A nanobody against a DUF503 protein from Armatimonadota

The surface covered by this nanobody consisted of one face of a helix, a neighbouring strand and nearby loops, with charged and nonpolar side chains lying close together. It belonged to the target, a DUF503 domain-containing protein from Armatimonadota. All structures and outcomes here were predicted by a model, and none was measured in an experiment.

The target sequence was: MLIGALTVSYRLEGVETLKAKRQVVRGLLDSARNKFRIAAAEVEDLNLIGNVTLGFAAVSNDRRHLASLLQHLKEHLDSRMSYRITELREEVFEV

The starting nanobody was: DVQLQASGGGSVQAGGSLRLSCVASQNISTILSMGWYRQVPGSQRERVALINSRGGYYAGSVEGRFTISRDNAKNSIYLQMNNLKPEDSAVYYCRALKNRPYWGQGTQVTVSS

In silico complex, binder last:
Amino acid sequence: MLIGALTVSYRLEGVETLKAKRQVVRGLLDSARNKFRIAAAEVEDLNLIGNVTLGFAAVSNDRRHLASLLQHLKEHLDSRMSYRITELREEVFEV
Amino acid sequence: DVQLQASGGGSVQAGGSLRLSCVASQNISTILSMGWYRQVPGSQRERVALINSRGGYYAGSVEGRFTISRDNAKNSIYLQMNNLKPEDSAVYYCRALKNRPYWGQGTQVTVSS
Repeated sequence: MLIGALTVSYRLEGVETLKAKRQVVRGLLDSARNKFRIAAAEVEDLNLIGNVTLGFAAVSNDRRHLASLLQHLKEHLDSRMSYRITELREEVFEV
Repeated sequence: DVQLQASGGGSVQAGGSLRLSCVASQNISTILSMGWYRQVPGSQRERVALINSRGGYYAGSVEGRFTISRDNAKNSIYLQMNNLKPEDSAVYYCRALKNRPYWGQGTQVTVSS
């Protein structure tokens, strides 16, 4: 069984409250969950208003399918013009 | 690391056109996305345009006037800027996203009225 993990960090410019940050985070997580059958959560920088770190995970028995899913997920997240990705970390491992 | 060299900036009258070019140090088919940002003194960089495997994406302020394109054979992206306005004056930066963003040196665009 293969697990694909993706960590994405964002800089949030023009967001000045934790309430506004939570709405941005919820929108990003919901958009990804609705388009991709994946697990998603905010995993770091929870107390920083200007930064967001999201984690994603997917399972597959096919390495090519998993790689394609992770590629499309990254493209989807980067196409959100309002938010600037600062870092992507990707890992695929067998369990 | 990805090294990026941007060029094509200059001075033009309002209503004019410019074409920016950005050459990457490695095969751009291995890069998730590339794009153009701009910055005026005293402000943060703003995203202008992005290109990935699905096409081009634009800020609302430039939609319909600017076109981003890529040429994999030349390891290059381009920004065609038409109907330029004084508010488009900025330093323009090329950006490539792989595991993190990589930035080129800026090229100045100046639009006089």

Numbering ran sequentially along each chain, without an antibody scheme. Each round mutated the best design so far, called the template.

Round 1 changed Leu32 to Lys in the binder's CDR1, where the leucine rested against Lys74 and Glu75 of the target helix. The predicted effect was strongly negative. No reliable bound arrangement emerged, perhaps because a nonpolar contact had given way to a positive charge beside Lys74.

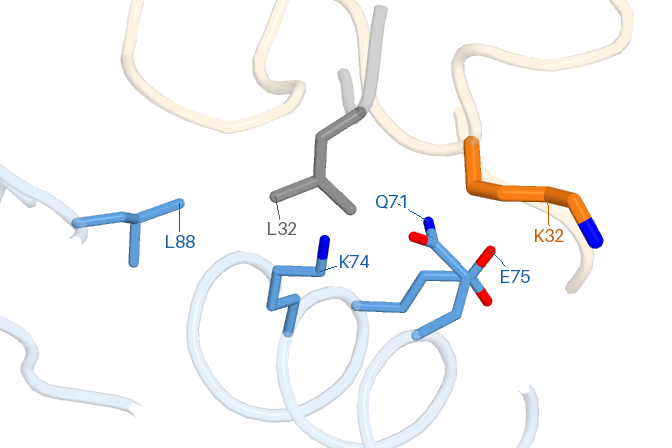
Leu32 to Lys, with the old side chain in gray, the new one in orange, and target Gln71, Lys74, Glu75 and Leu88 in blue. The close-ups each come from a single predicted structure, whose polar contacts are dashed; the description keeps to bonds found in a majority of the models.

Round 2 took Asn99 to Val in CDR3. The asparagine's backbone was hydrogen bonded to that of target Leu88. This mutation was predicted to weaken binding. The nanobody could not be placed with confidence, and one possibility is that the branched valine disfavored the loop shape needed for that bond.

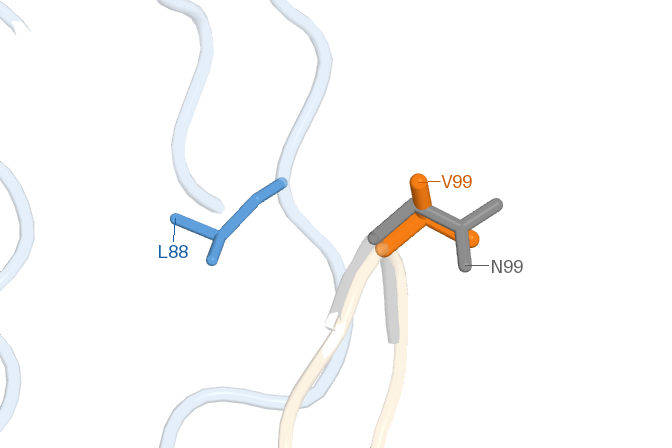
Asn99 to Val, beside target Leu88.

Round 3 tried Asn99 to Ser, at the same backbone link to target Leu88. Predicted binding was essentially unchanged, and the template stayed. Serine preserved the bond, while binder Asn52 gained contact with target Glu75. A small polar residue apparently supported the loop as well as asparagine did.

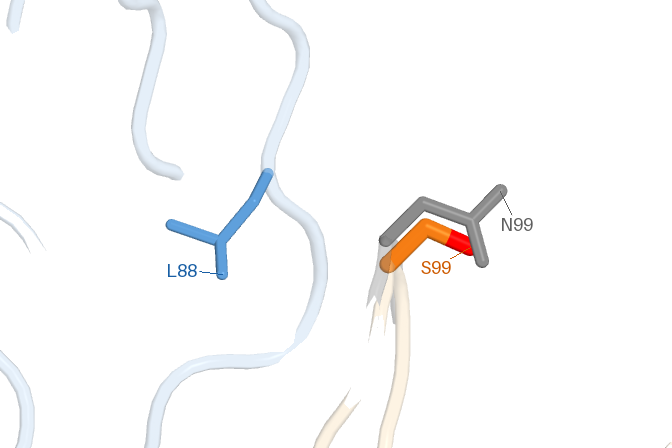
Asn99 to Ser, beside target Leu88.

In round 4 the mutation was Tyr57 to Arg, at a CDR2 position lying against target Ser79. The predicted effect was neutral, so tyrosine was retained. Arginine also reached Ser79, suggesting that this contact did not require a ring.

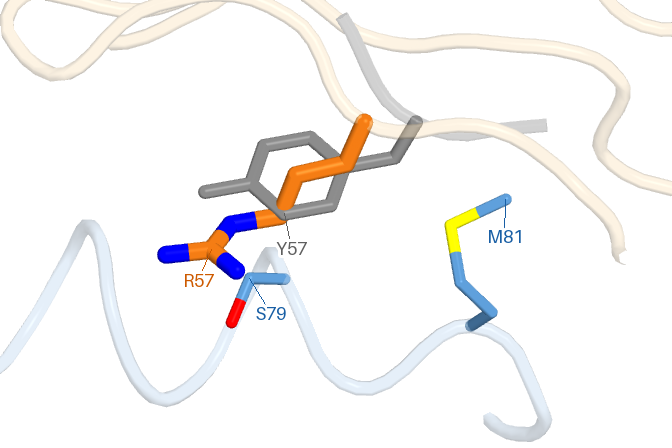
Tyr57 to Arg, with target Ser79 and Met81.

Round 5 changed Leu32 to Asp, replacing the side chain that met target Lys74 and Glu75. Binding was predicted to weaken greatly, and no dependable complex was found. Aspartate probably lost the leucine's packing while bringing a negative charge close to Glu75.

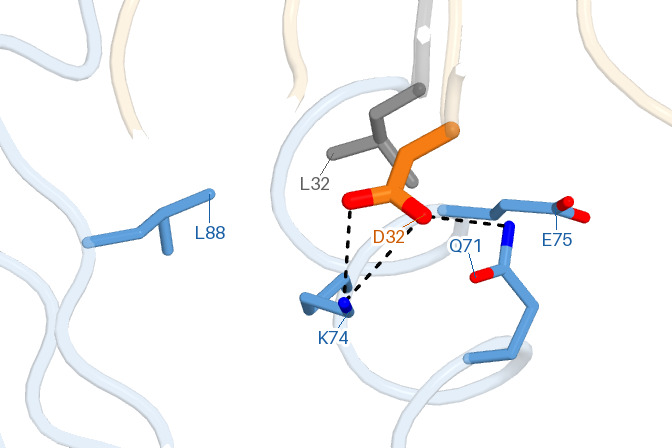
Leu32 to Asp, among target Gln71, Lys74, Glu75 and Leu88.

Round 6 turned Leu97 to Arg in CDR3, where leucine touched target Asp78, Ile85 and Leu88. The predicted effect was negative. The binder's placement became uncertain. Although Asp78 offered an opposite charge, the nonpolar patch next to it likely suited arginine poorly.

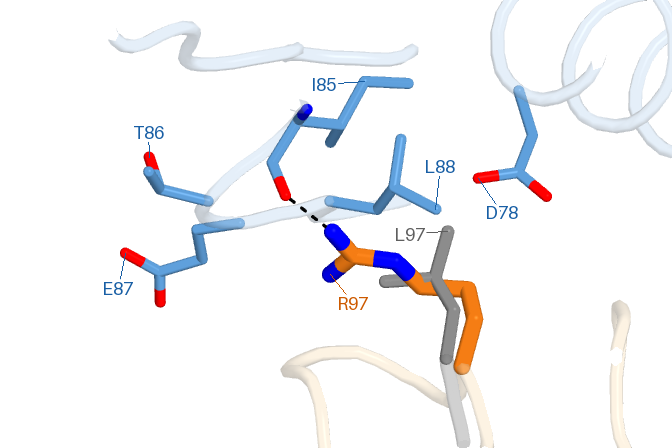
Leu97 to Arg, with target Asp78, Ile85, Thr86, Glu87 and Leu88.

Round 7 changed Arg54 to Gly in CDR2, where the arginine sat near target Lys35. The mutation was predicted to strengthen binding, and this design became the template. Glycine only grazed target Glu75, and binder Asn52 now leaned on that same residue. With so little contact from glycine itself, the likely benefit was relief of repulsion between two positive charges, although added loop flexibility may have contributed.

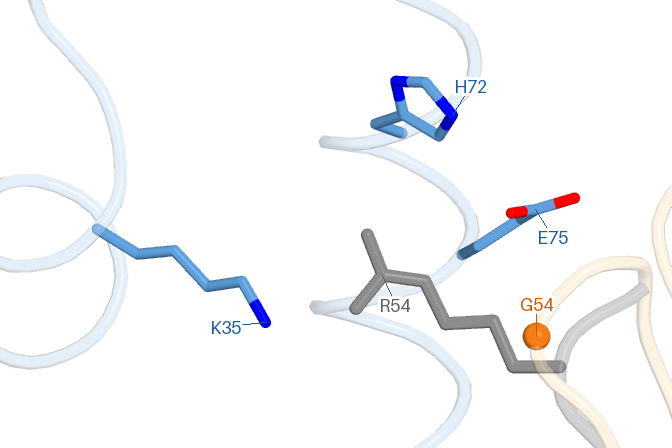
Arg54 to Gly, with target Lys35, His72 and Glu75.

Round 8 combined Ser33 to Asp in CDR1 with Asn52 to Lys in CDR2. The serine had hydrogen bonded to target Asp78, and the asparagine had touched target Glu75. Together they had a strongly negative predicted effect and left no trustworthy bound structure. Placing one aspartate against another was a plausible cause, but neither mutation was tested alone.

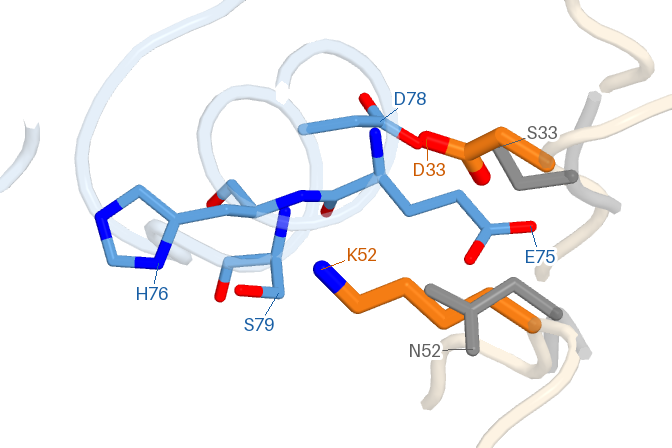
Ser33 to Asp and Asn52 to Lys, overlaid on the template's pose, with target Glu75, His76, Asp78 and Ser79.

Round 9 paired Lys98 to Ile with Pro101 to Glu, both in CDR3. The lysine had just brushed target Leu88, and the proline had rested on target Thr86. The predicted effect was positive, and both mutations entered the template.

Ile98 remained at the fringe of Leu88. Glu101 kept the contact with Thr86, added a backbone hydrogen bond to it, and formed a salt bridge with target Arg84. Elsewhere, binder Leu50 and Tyr57 reached target Met81, binder Arg95 hydrogen bonded to the backbone of target Ile85, and binder Asn52 left target Glu75. Proline lacks a backbone amide hydrogen, so glutamate could supply both a new donor and a complementary charge. That offered a likely explanation, though the gain could only be assigned to the pair.

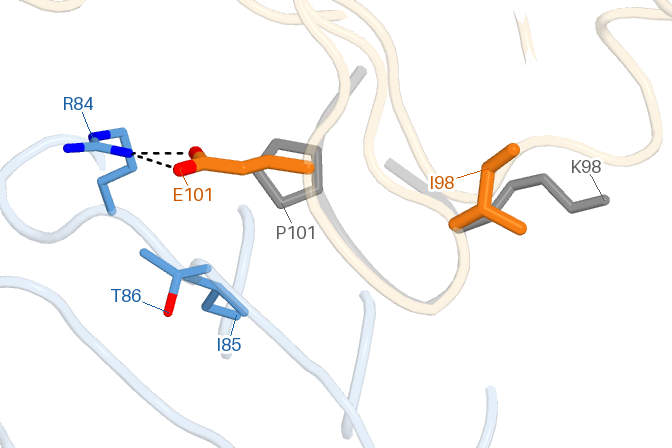
Lys98 to Ile and Pro101 to Glu, with target Arg84, Ile85 and Thr86.

Round 10 changed Leu32 to Tyr, where leucine still lay on target Lys74 and Glu75. This was predicted to weaken binding. Tyrosine kept both contacts and extended to target Gln71 and Leu88, so the contacts alone did not explain the loss. Its hydroxyl may have been costly to bury.

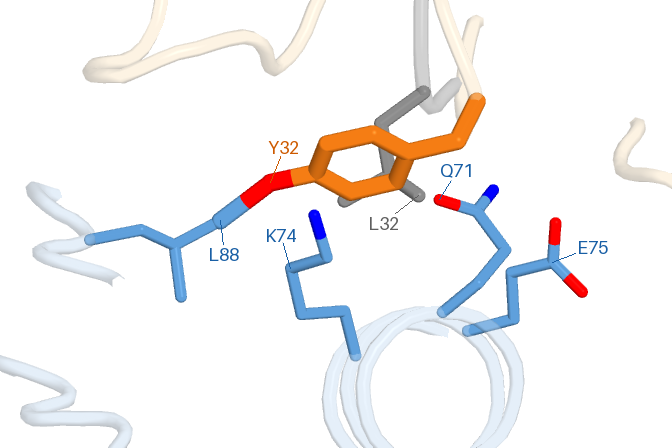
Leu32 to Tyr, among target Gln71, Lys74, Glu75 and Leu88.

Round 11 took Leu97 to Tyr, at the position bordered by target Asp78, Ile85 and Leu88. A large weakening of binding was predicted, with no convincing placement of the nanobody. Taken with the arginine result, this suggested a site with little tolerance for larger, more polar side chains.

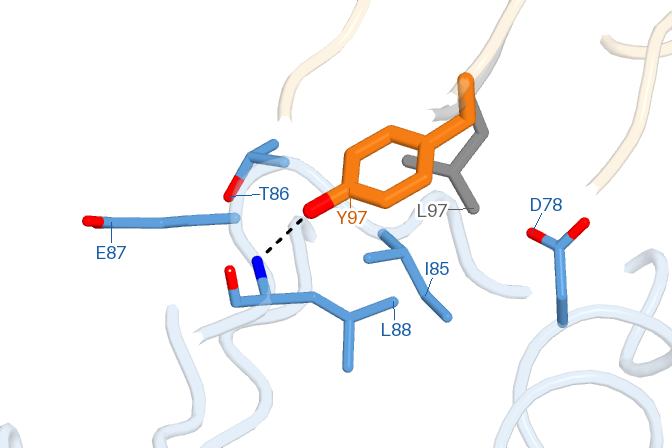
Leu97 to Tyr, with target Asp78, Ile85, Thr86, Glu87 and Leu88.

In round 12, Leu32 to Asn altered the residue facing target Lys74 and Glu75. The predicted effect was negative. Asparagine hydrogen bonded to target Gln71, and binder Asn52 regained Glu75, but these additions apparently did not repay the loss of leucine's packing.

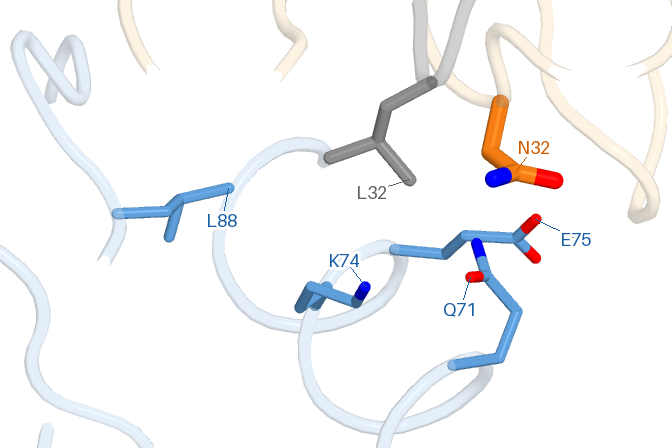
Leu32 to Asn, near target Gln71, Lys74, Glu75 and Leu88.

Round 13 joined Leu32 to Glu with Arg95 to Trp. The leucine had contacted target Lys74 and Glu75, while the CDR3 arginine had bonded to the backbone of target Ile85. The pair was predicted to weaken binding.

Glu32 formed a salt bridge with Lys74 and lay against it and target Leu88, and Trp95 settled on target Arg84. Binder Leu50 shifted from target Met81 to Asp78, and binder Asn52 and Ser53 gained hydrogen bonds to target Asp78 and Gln71, respectively. Meanwhile, binder Leu97 lost target Asp78, and binder Arg100 lost target Glu87. The charge at position 32, the missing backbone bond, or both could have been responsible.

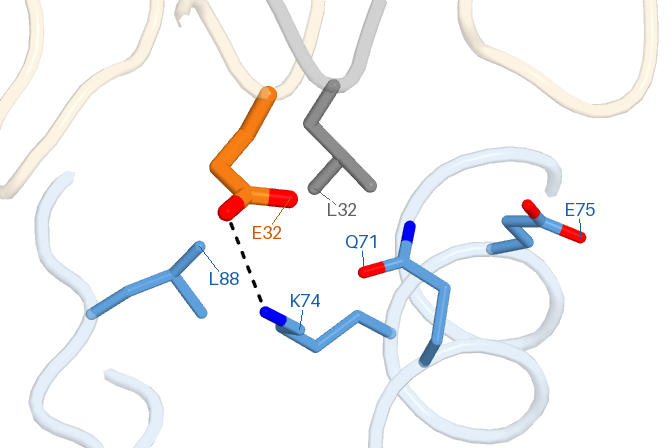
Leu32 to Glu, near target Gln71, Lys74, Glu75 and Leu88.

Round 14 changed Leu32 to Met, again at the contact with target Lys74 and Glu75. Predicted binding held about level, and the template kept its leucine. Methionine touched both residues as well as target Asp78, so one flexible nonpolar chain seemed an adequate substitute for a branched one.

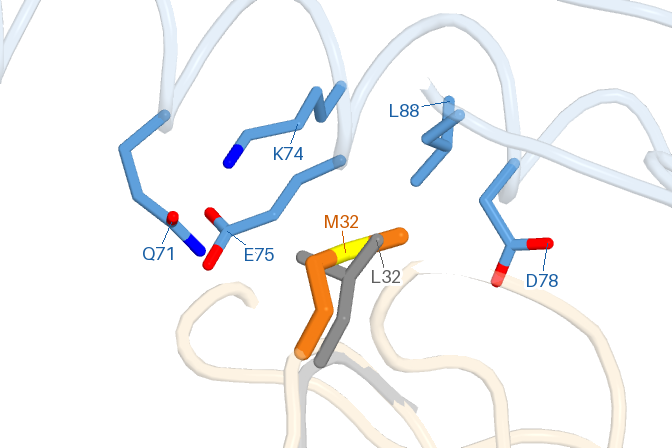
Leu32 to Met, with target Gln71, Lys74, Glu75, Asp78 and Leu88.

Round 15 tried Leu32 to Phe, replacing the same leucine over target Lys74 and Glu75. The predicted effect was positive, and phenylalanine was carried into the template. Its ring covered those residues along with target Asp78 and Leu88. Binder Leu50 gained contact with Asp78, and binder Asn52 hydrogen bonded to it while touching Glu75. Binder Leu97 and Arg100 lost their respective contacts with target Asp78 and Glu87. The ring probably helped by spanning helix and strand with a wholly nonpolar surface, since tyrosine, differing only by a hydroxyl, had done worse on the same template.

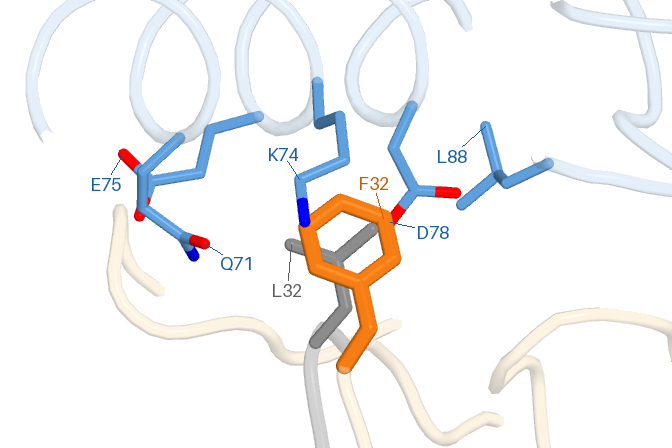
Leu32 to Phe, with target Gln71, Lys74, Glu75, Asp78 and Leu88.

Round 16 changed Ala59 to Leu in CDR2, where alanine made only glancing contact with target Met81. No appreciable change in binding was predicted, and alanine stayed. Leucine's contact was just as marginal, which suggested a position too peripheral for the extra bulk to matter.

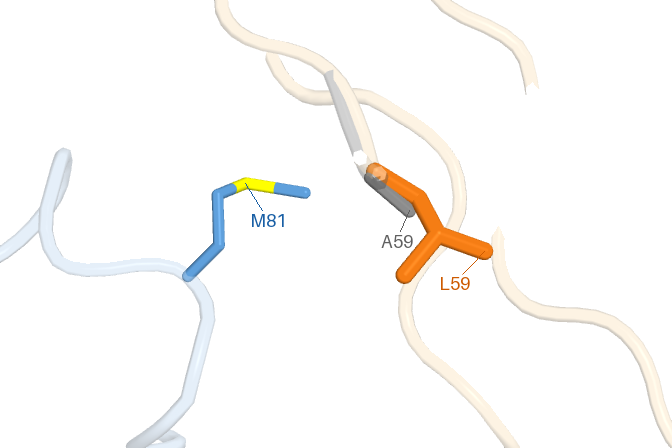
Ala59 to Leu, beside target Met81.

The best design overall was the template from round 15, carrying Leu32 to Phe, Arg54 to Gly, Lys98 to Ile and Pro101 to Glu. Relative to the start, their combined predicted effect was strongly positive, and the interface was modelled with confidence.

Its sequence was: DVQLQASGGGSVQAGGSLRLSCVASQNISTIFSMGWYRQVPGSQRERVALINSGGGYYAGSVEGRFTISRDNAKNSIYLQMNNLKPEDSAVYYCRALINREYWGQGTQVTVSS

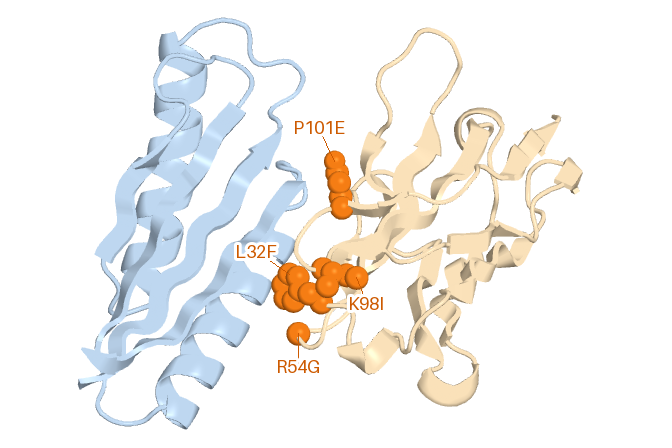
The whole final complex, with the target in pale blue, the binder in pale orange, and side chains that differ from the start as orange spheres.

For this target, the predictions favored nonpolar side chains at binder positions 32 and 97. Phenylalanine did best at 32, reaching from the helix to target Leu88, with leucine and methionine behind it. At 97, leucine suited target Ile85 and Leu88. Around these, binder Ser33, Asn52 and Ser53 hydrogen bonded to the helix, while Leu50 and Tyr57 covered target Met81. Along the strand, the predictions favored backbone pairing through asparagine or serine at binder position 99 and through Glu101, which also matched the charge of target Arg84 but was tested only alongside Ile98.

The predictions disfavored charged or polar groups at binder position 32, arginine or tyrosine at 97, and valine at 99, as well as Asp33 combined with Lys52. Near target Lys35, they preferred glycine at binder position 54 to a positively charged arginine.